User: An isoleucine in a glycine-rich loop stands out at this site on a macro domain-containing protein from Microthrix, and a two-helix minibinder lies against it.

Target: MITVVAGDLTRQDTQVVVNAANRQLAHGGGVAAALVRAGGPSVQSESDSWVAEHGPLADGQAAVTTAGDMVATWIVHVAGPIYSGSDDDPTKLAATVTAALDAVVSLDARSVAMPAISAGIYGYPIDEALAVITDAATRWEADHPEWGGEIRFVAFEAEVAERWHKLVGAAS

Starting binder: HMTEEEEKEVKKKTLEKSFIKLMKELMEKLERYIEEGASEEKIEEVLFDMKMLYLNFVIIWADI

This is the structural model for those sequences.
């Protein structure tokens, strides 16, 4: 089931929250900074340990940490594409969404909250990012009919949530 | 079809434009808070967000 809410990603009651991270998992701004603020210092320290062991986050790779003091149990960290305008950008963003959702299955989780990956400092045009993310999540759900969980798209601004909600309604 | 060098240059320009846009939004928020007489805590949160945006930009830009 795919849903859309206007709200604060850090306060979602899903088992998993997806972080729009940088490759160093150095959570310095936007969604990532908000998640560290809400979850506490363990989010950054676990992220640092992950990078020390595995190196910077690779394309299509997901890193998992606990969510610290948040209601959620885990944070799944992914790094979407920096927008270049190339024909590959939608494929890379879709692969990022797939990696996040695959990590949710690996955690045996049934609910995940996801922001508009790449739409912040990475510069992906917001309406294009929403469309790619919606299509990728819809296709993933069709490919995993037995999963039966919730994919919750979270936008801080109500106007963005309304536009995202229309995309989800059109895809169903 | 872009070369690797062309793609890196476009990504740098994208980051620069996004950083400027987001920083302007934070500066407008800060100005609004000052004009409204917002609490010290609210002003400090905006200043922190500006610092964090700058640090995030530096990390991502160095990684291109």
């Amino acid at each position: 089931m795919i849903t859309v809410v206007a709200g604060d990603l850090t306060r979602q009651d899903t088992q998993v929250v997806v972080n729009a991270a940088n490759r160093q998992l150095a959570h310095g701004g936007g969604v990532a900074a908000a998640l560290v603020r809400a979850g506490g210092p363990s989010v950054q320290s676990e992220s640092d340990s992950w990078v020390a062991e595995h190196g910077p986050l690779a394309d299509g790779q997901a890193a998992v940490t606990t969510a610290g003091d948040m209601v959620a149990t885990w944070i799944v960290h992914v790094a979407g594409p920096i927008y270049s305008g190339s024909d590959d950008d939608p494929t890379k963003l879709a692969a990022t969404v797939t990696a996040a959702l695959d990590a949710v299955v690996s955690l045996d989780a049934r609910s995940v909250a996801m922001p508009a990956i790449s739409a912040g400092i990475y510069g992906y045009p917001i309406d294009e990012a929403l469309a790619v993310i919606t299509d990728a999540a819809t296709r993933w759900e069709a490919d995993h009919p037995e999963w039966g969980g919730e994919i919750r798209f979270v936008a801080f601004e109500a106007e963005v949530a309304e536009r995202w909600h229309k995309l989800v309604g059109a895809a169903s | 079809h872009m070369t690797e060098e062309e793609e890196k240059e476009v990504k740098k320009k994208t980051l620069e434009k996004s950083f400027i846009k987001l920083m302007k939004e934070l500066m407008e928020k800060l100005e609004r808070y000052i004009e409204e007489g917002a609490s010290e805590e609210k002003i400090e949160e905006v200043l922190f967000d500006m610092k964090m945006l700058y640090l995030n930009f530096v990390i991502i830009w160095a990684d291109i």

What kind of evidence is there?

Advisor: All structures and binding outcomes here are computed, and none has been measured. Each trial mutates the current lead, initially the starting binder.

User: Suppose the binder gets Glu7Arg/Lys11Arg/Leu22Gly, all in helix 1. What happens to binding?

Advisor: Predicted binding decreases, so the mutations are dropped. Arg7 touches target Ser84 and Ser86 but lacks glutamate's salt bridge to Lys92. Arg11 keeps lysine's contacts with target Ile82 and Ser84, while Gly22 has no side chain to reach Ile121.

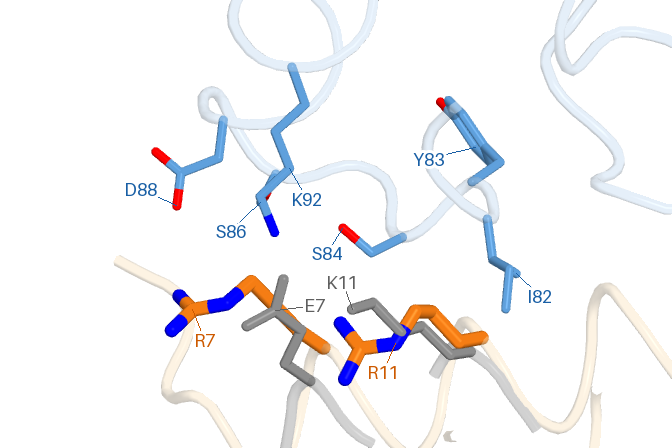
Lys11Arg and Glu7Arg near target Ile82, Ser84 and Lys92, with old side chains gray, new ones orange and target residues blue. Throughout, dashed lines are the polar contacts of just the one model drawn; the discussion ignores those that don't recur across predictions.

User: Is Glu7Ser/Lys11Met/Ser18Arg favourable or unfavourable?

Advisor: Unfavourable in the prediction, and not kept. Ser7 also gives up the bridge to target Lys92, while Met11 preserves the nonpolar contacts. Serine at 18 hydrogen-bonds to the backbone of target Ile121; arginine bonds to Ala119 and Gly120 instead.

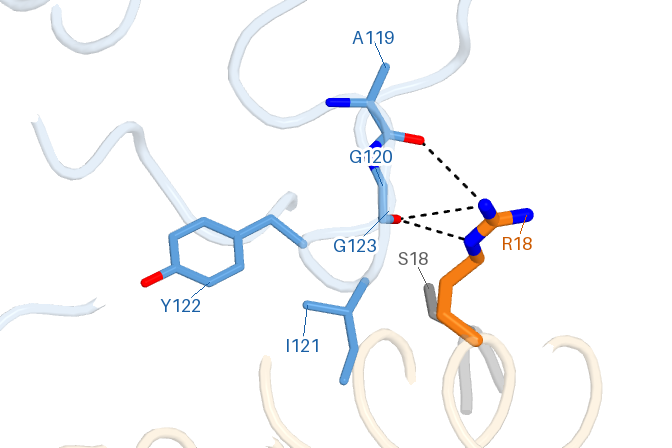
Ser18Arg beside target Ala119, Gly120 and Ile121.

User: After Thr14Leu/Ser18Tyr/Leu53Val, how does the binder compare with the current lead?

Advisor: It is predicted to bind far worse and is discarded. No reliable arrangement emerges, so the new contacts are unknown. Thr14 and Ser18 hydrogen-bond to the backbones of target Tyr83 and Ile121, and bulkier replacements may not fit there. Leu53, in helix 2, only grazes the target.

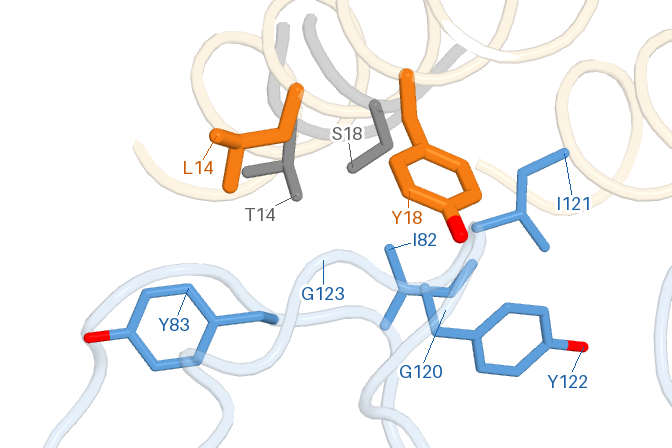
Thr14Leu and Ser18Tyr near target Tyr83 and Ile121.

User: Does Met52Gln/Asp63Gly, in helix 2, tend to improve or spoil binding?

Advisor: It tends to spoil predicted binding, so the lead stays. Gln52 still rests against target Gly28, but Gly63 loses aspartate's salt bridge to Arg23 and hydrogen bond to Gln24. Binder Ile60 also leaves target Ile121.

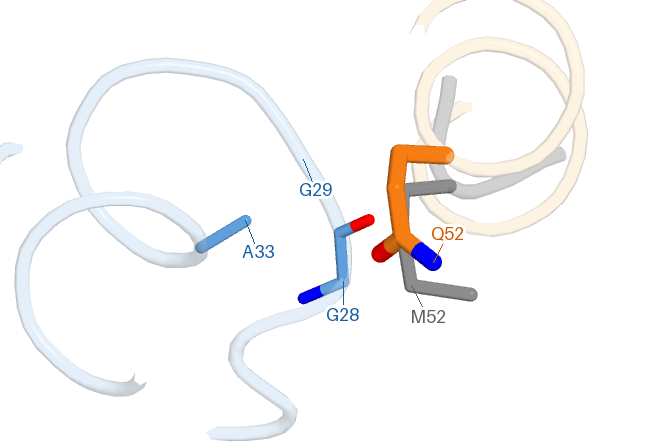
Met52Gln beside target Gly28, Gly29 and Ala33.

User: Does Lys11Gln/Leu15Val/Phe48Trp damage the interface?

Advisor: No, binding is expected to benefit, and this becomes the current lead. Gln11 removes a positive charge near target Lys92 and adds a hydrogen bond to the Ile82 backbone. Val15 touches target Ile82 as well as Ile121, and the broader Trp48 ring spans Ala33 as well as Arg37. Binder Glu7 gains a hydrogen bond to Ser84 and Phe57 meets Ile121, although Thr14 and Ile60 lose touch with Ile82. No single mutation can take the credit.

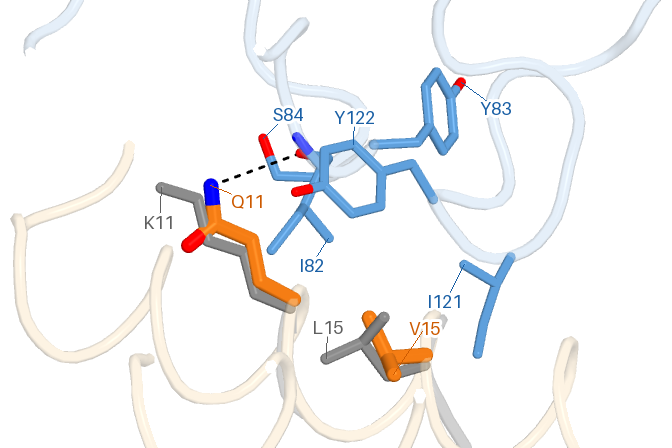
Lys11Gln and Leu15Val near target Ile82, Ser84 and Ile121.

User: Weaker or stronger with Val15Phe/Phe19Trp/Asp63Glu?

Advisor: Much weaker, as modelled, and not retained. Phe15 keeps target Ile121 but loses Ile82. Trp19 leans more on Ile121, while binder Phe57 loses it, suggesting that the larger rings crowd this spot. Glu63 trades the salt bridge to target Arg23 for a hydrogen bond to Gln24.

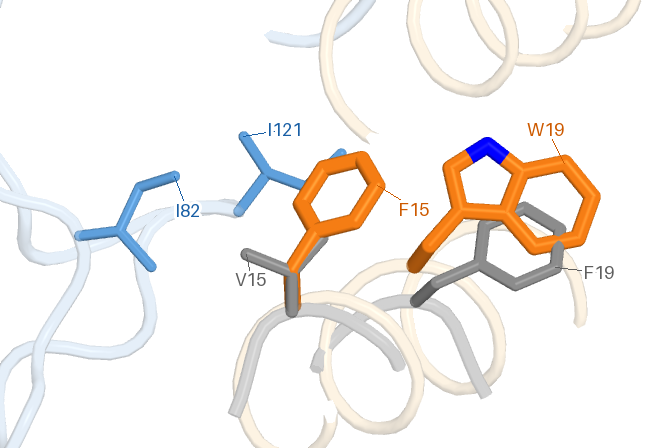
Val15Phe and Phe19Trp beside target Ile82 and Ile121.

User: What happens with Glu7Arg/Gln11Lys/Met52Phe?

Advisor: Computed binding falls, and the lead stands. Arg7 loses the bonds to target Ser84 and Lys92, and Lys11 gives up the Ile82 backbone bond while restoring positive charge near Lys92. Phe52 keeps methionine's contacts, but binder Trp48 comes away from target Ala33 and Arg37.

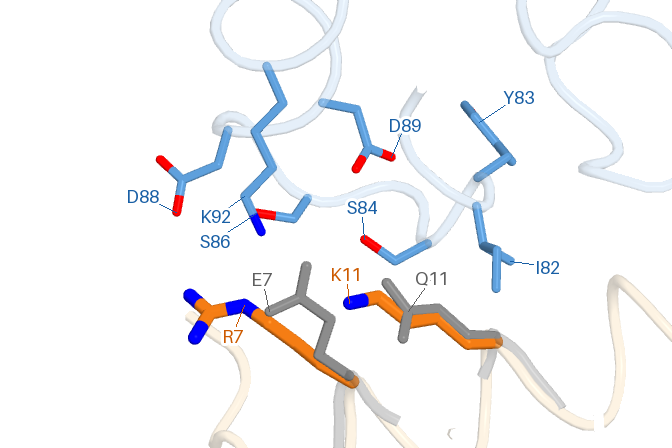
Glu7Arg and Gln11Lys near target Ile82, Ser84 and Lys92.

User: Is Val15Lys/Leu53Phe/Ile64Asp favourable?

Advisor: It is predicted to be very unfavourable and is set aside. The complex has no dependable model. Val15 and the terminal Ile64 both touch target Ile82, so charges there plausibly suit that greasy surface poorly. Phe53 also adds bulk near the target's loops.

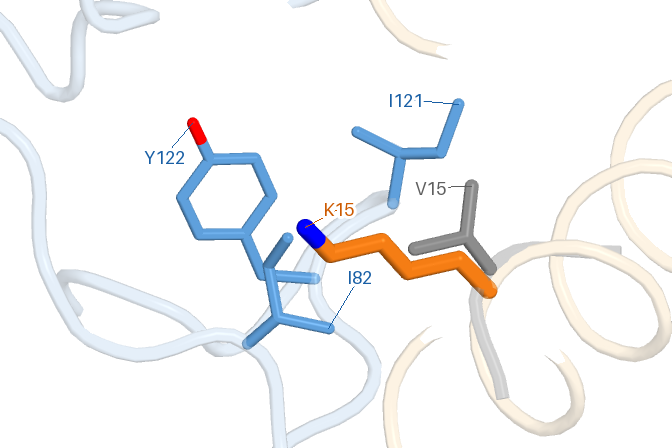
Val15Lys, overlaid on the earlier design's pose, near target Ile82 and Ile121.

User: How does Ser18Gln/Phe19Tyr compare with the current lead?

Advisor: It is predicted to bind comparably, so the lead is unchanged. Gln18 moves the backbone hydrogen bond from target Ile121 to Gly120 and adds contact with Gly123, apparently a fair exchange. Tyr19, like phenylalanine, only brushes Ile121.

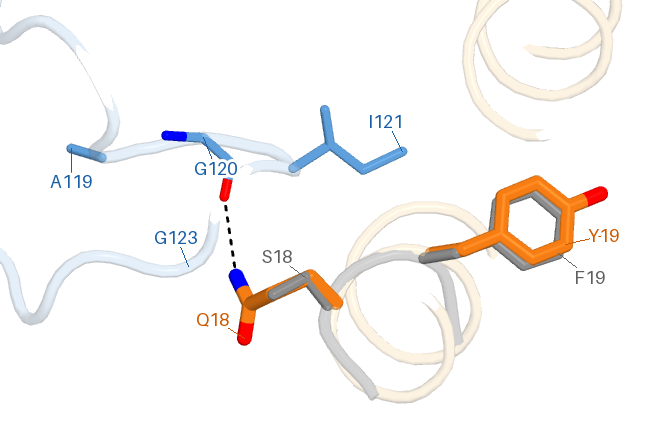
Ser18Gln and Phe19Tyr near target Gly120, Ile121 and Gly123.

User: Does Leu55Lys/Asn56Gly improve or spoil binding?

Advisor: It improves predicted binding and becomes the current lead. Leu55 has no lasting target contact, and lysine just grazes His27. Gly56 gives up asparagine's hydrogen bond to target Asn22 and most of its contact with Gly28 and Gly29. Yet binder Met52 gains a backbone-to-backbone hydrogen bond with Gly29, and Ile59 reaches Ala26, though Ile60 leaves Ile121. Removing a side chain may let helix 2 settle closer to this loop, but neither mutation is tested alone.

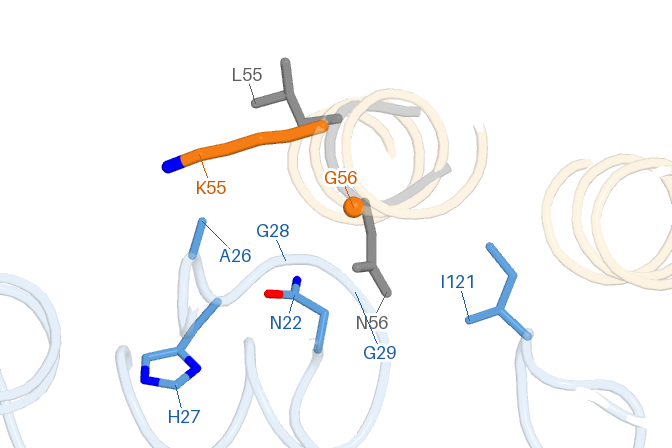
Asn56Gly and Leu55Lys near target Asn22, His27, Gly28 and Gly29.

User: Does Leu22Tyr/Trp48Tyr/Asp63Leu harm the interface?

Advisor: Yes, modelled binding suffers badly, so none is kept. Tyr22 shifts from target Ile121 to Gly120, Tyr48 loses Ala33, and Leu63 touches Gln24 but cannot hydrogen-bond through its side chain. Binder Glu45 and Asp49 also lose their bonds to target Arg37.

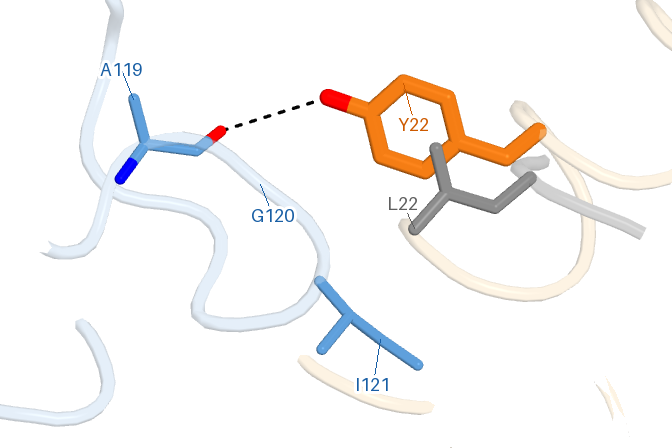
Leu22Tyr beside target Gly120 and Ile121.

User: Weaker or stronger with Thr14His/Ile60His?

Advisor: Far weaker by prediction, and discarded. The binder cannot be placed with confidence. Thr14 sits against target Tyr83 and Gly123, and Ile60 against Asn22 and Tyr122; polar rings may fit poorly in place of these compact, branched side chains.

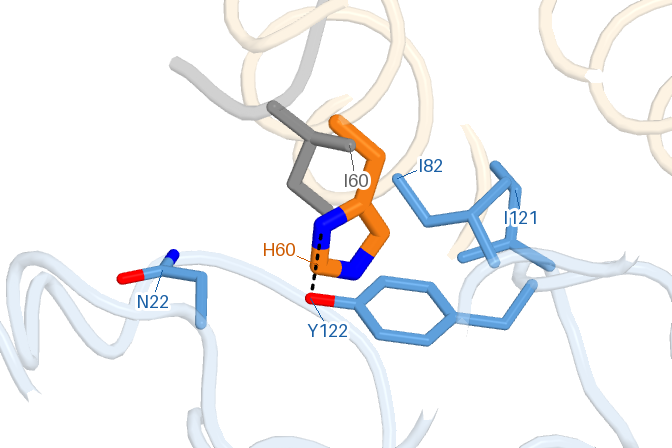
Ile60His near target Asn22 and Tyr122.

User: Suppose Phe19Asn/Glu45Ala/Met52Tyr goes in. What happens?

Advisor: Expected binding drops sharply, and the lead stays. With no trustworthy pose, the cause is uncertain. The mutations remove a ring beside target Ile121, shorten a side chain against Arg37, and put a rigid ring where flexible methionine lies against Gly28 and Ala33.

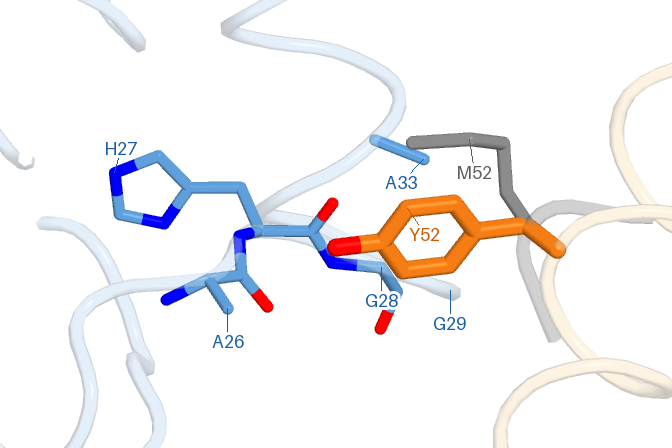
Met52Tyr, overlaid on the earlier design's pose, near target Gly28, Gly29 and Ala33.

User: Favourable or unfavourable: Leu22Ile/Met52Gln?

Advisor: Unfavourable as computed, and not adopted. Ile22 still touches target Ile121. Gln52 keeps Ala33 and the Gly29 backbone bond but loses Gly28, and binder Glu45 loses its hydrogen bond to Arg37. Both variants with Gln52 fall behind, hinting that a nonpolar side chain suits this position, though each carries another mutation.

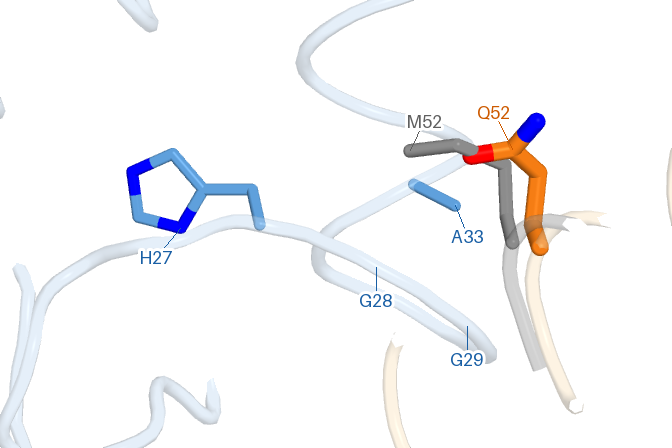
Met52Gln near target Gly28, Gly29 and Ala33.

User: How does Gln11Glu/Phe57Leu compare with the current lead?

Advisor: It is predicted to bind much worse and is dropped. Glu11 lacks the amide hydrogen to donate to the backbone of target Ile82, and loses that bond along with the Ser84 contact. The smaller Leu57 hardly reaches Ile121. Binder Glu7 and Ser18 lose their hydrogen bonds too.

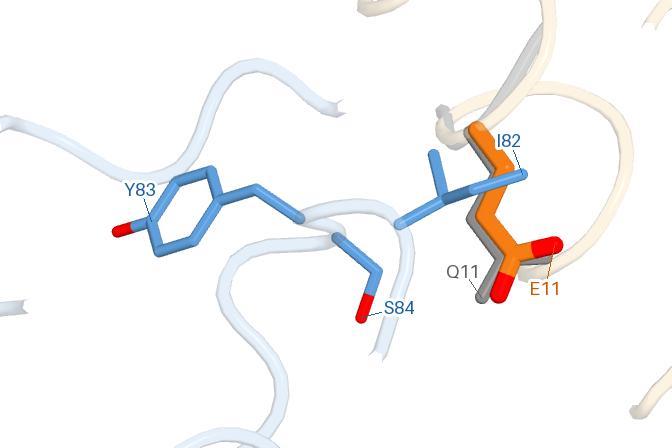
Gln11Glu beside target Ile82, Tyr83 and Ser84.

User: Does Glu7Ala/Gln11Met/Leu22Glu help or spoil binding?

Advisor: It greatly spoils predicted binding, so the lead holds. Ala7 loses the bonds to target Ser84 and Lys92. Met11 keeps the packing but not the Ile82 backbone bond, and Glu22 replaces nonpolar contact with a charge that scarcely reaches Ile121.

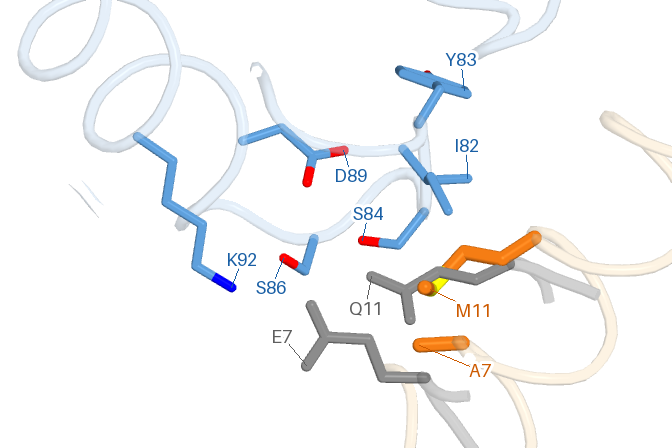
Gln11Met and Glu7Ala near target Ile82, Ser84 and Lys92.

User: Which design is best overall?

Advisor: The one carrying Lys11Gln/Leu15Val/Phe48Trp/Leu55Lys/Asn56Gly. It is predicted to bind far better than the starting binder, with a confidently modelled interface.

Final binder: HMTEEEEKEVQKKTVEKSFIKLMKELMEKLERYIEEGASEEKIEEVLWDMKMLYKGFVIIWADI

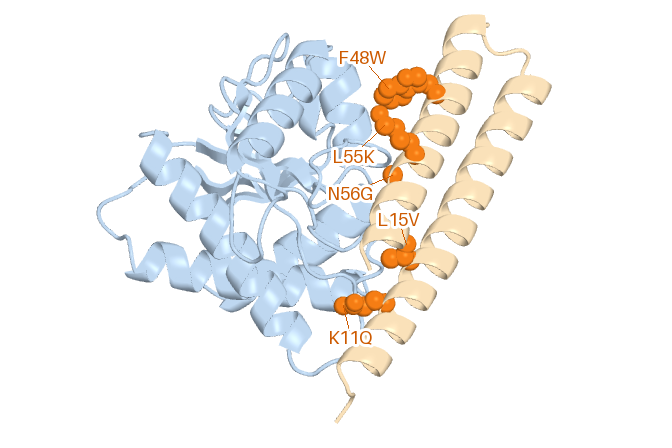
The whole final complex, with the target pale blue, the binder pale orange and side chains that differ from the start as orange spheres.

User: What does this target want from a binder?

Advisor: The predictions favor nonpolar cover for target Ile121, from binder Val15, Phe19, Leu22 and Phe57, with Val15 and Ile64 against Ile82. They favor neutral hydrogen-bond donors facing the target's loop backbone: Gln11, Thr14 and Ser18, with glutamine tolerated at 18 alongside Tyr19. Acidic Glu7 and Asp49 pair with target Lys92 and Arg37, and Asp63 bonds to Gln24.

On helix 2, they favor a broad ring at 48, methionine at 52, compact nonpolar Ile60, and glycine at 56 together with Lys55.

They disfavor losing the acid at 7, charges at 11 or beside the two target isoleucines, and extra bulk at 14, 15 or 52. Because every trial combines mutations, each of these preferences is an inference.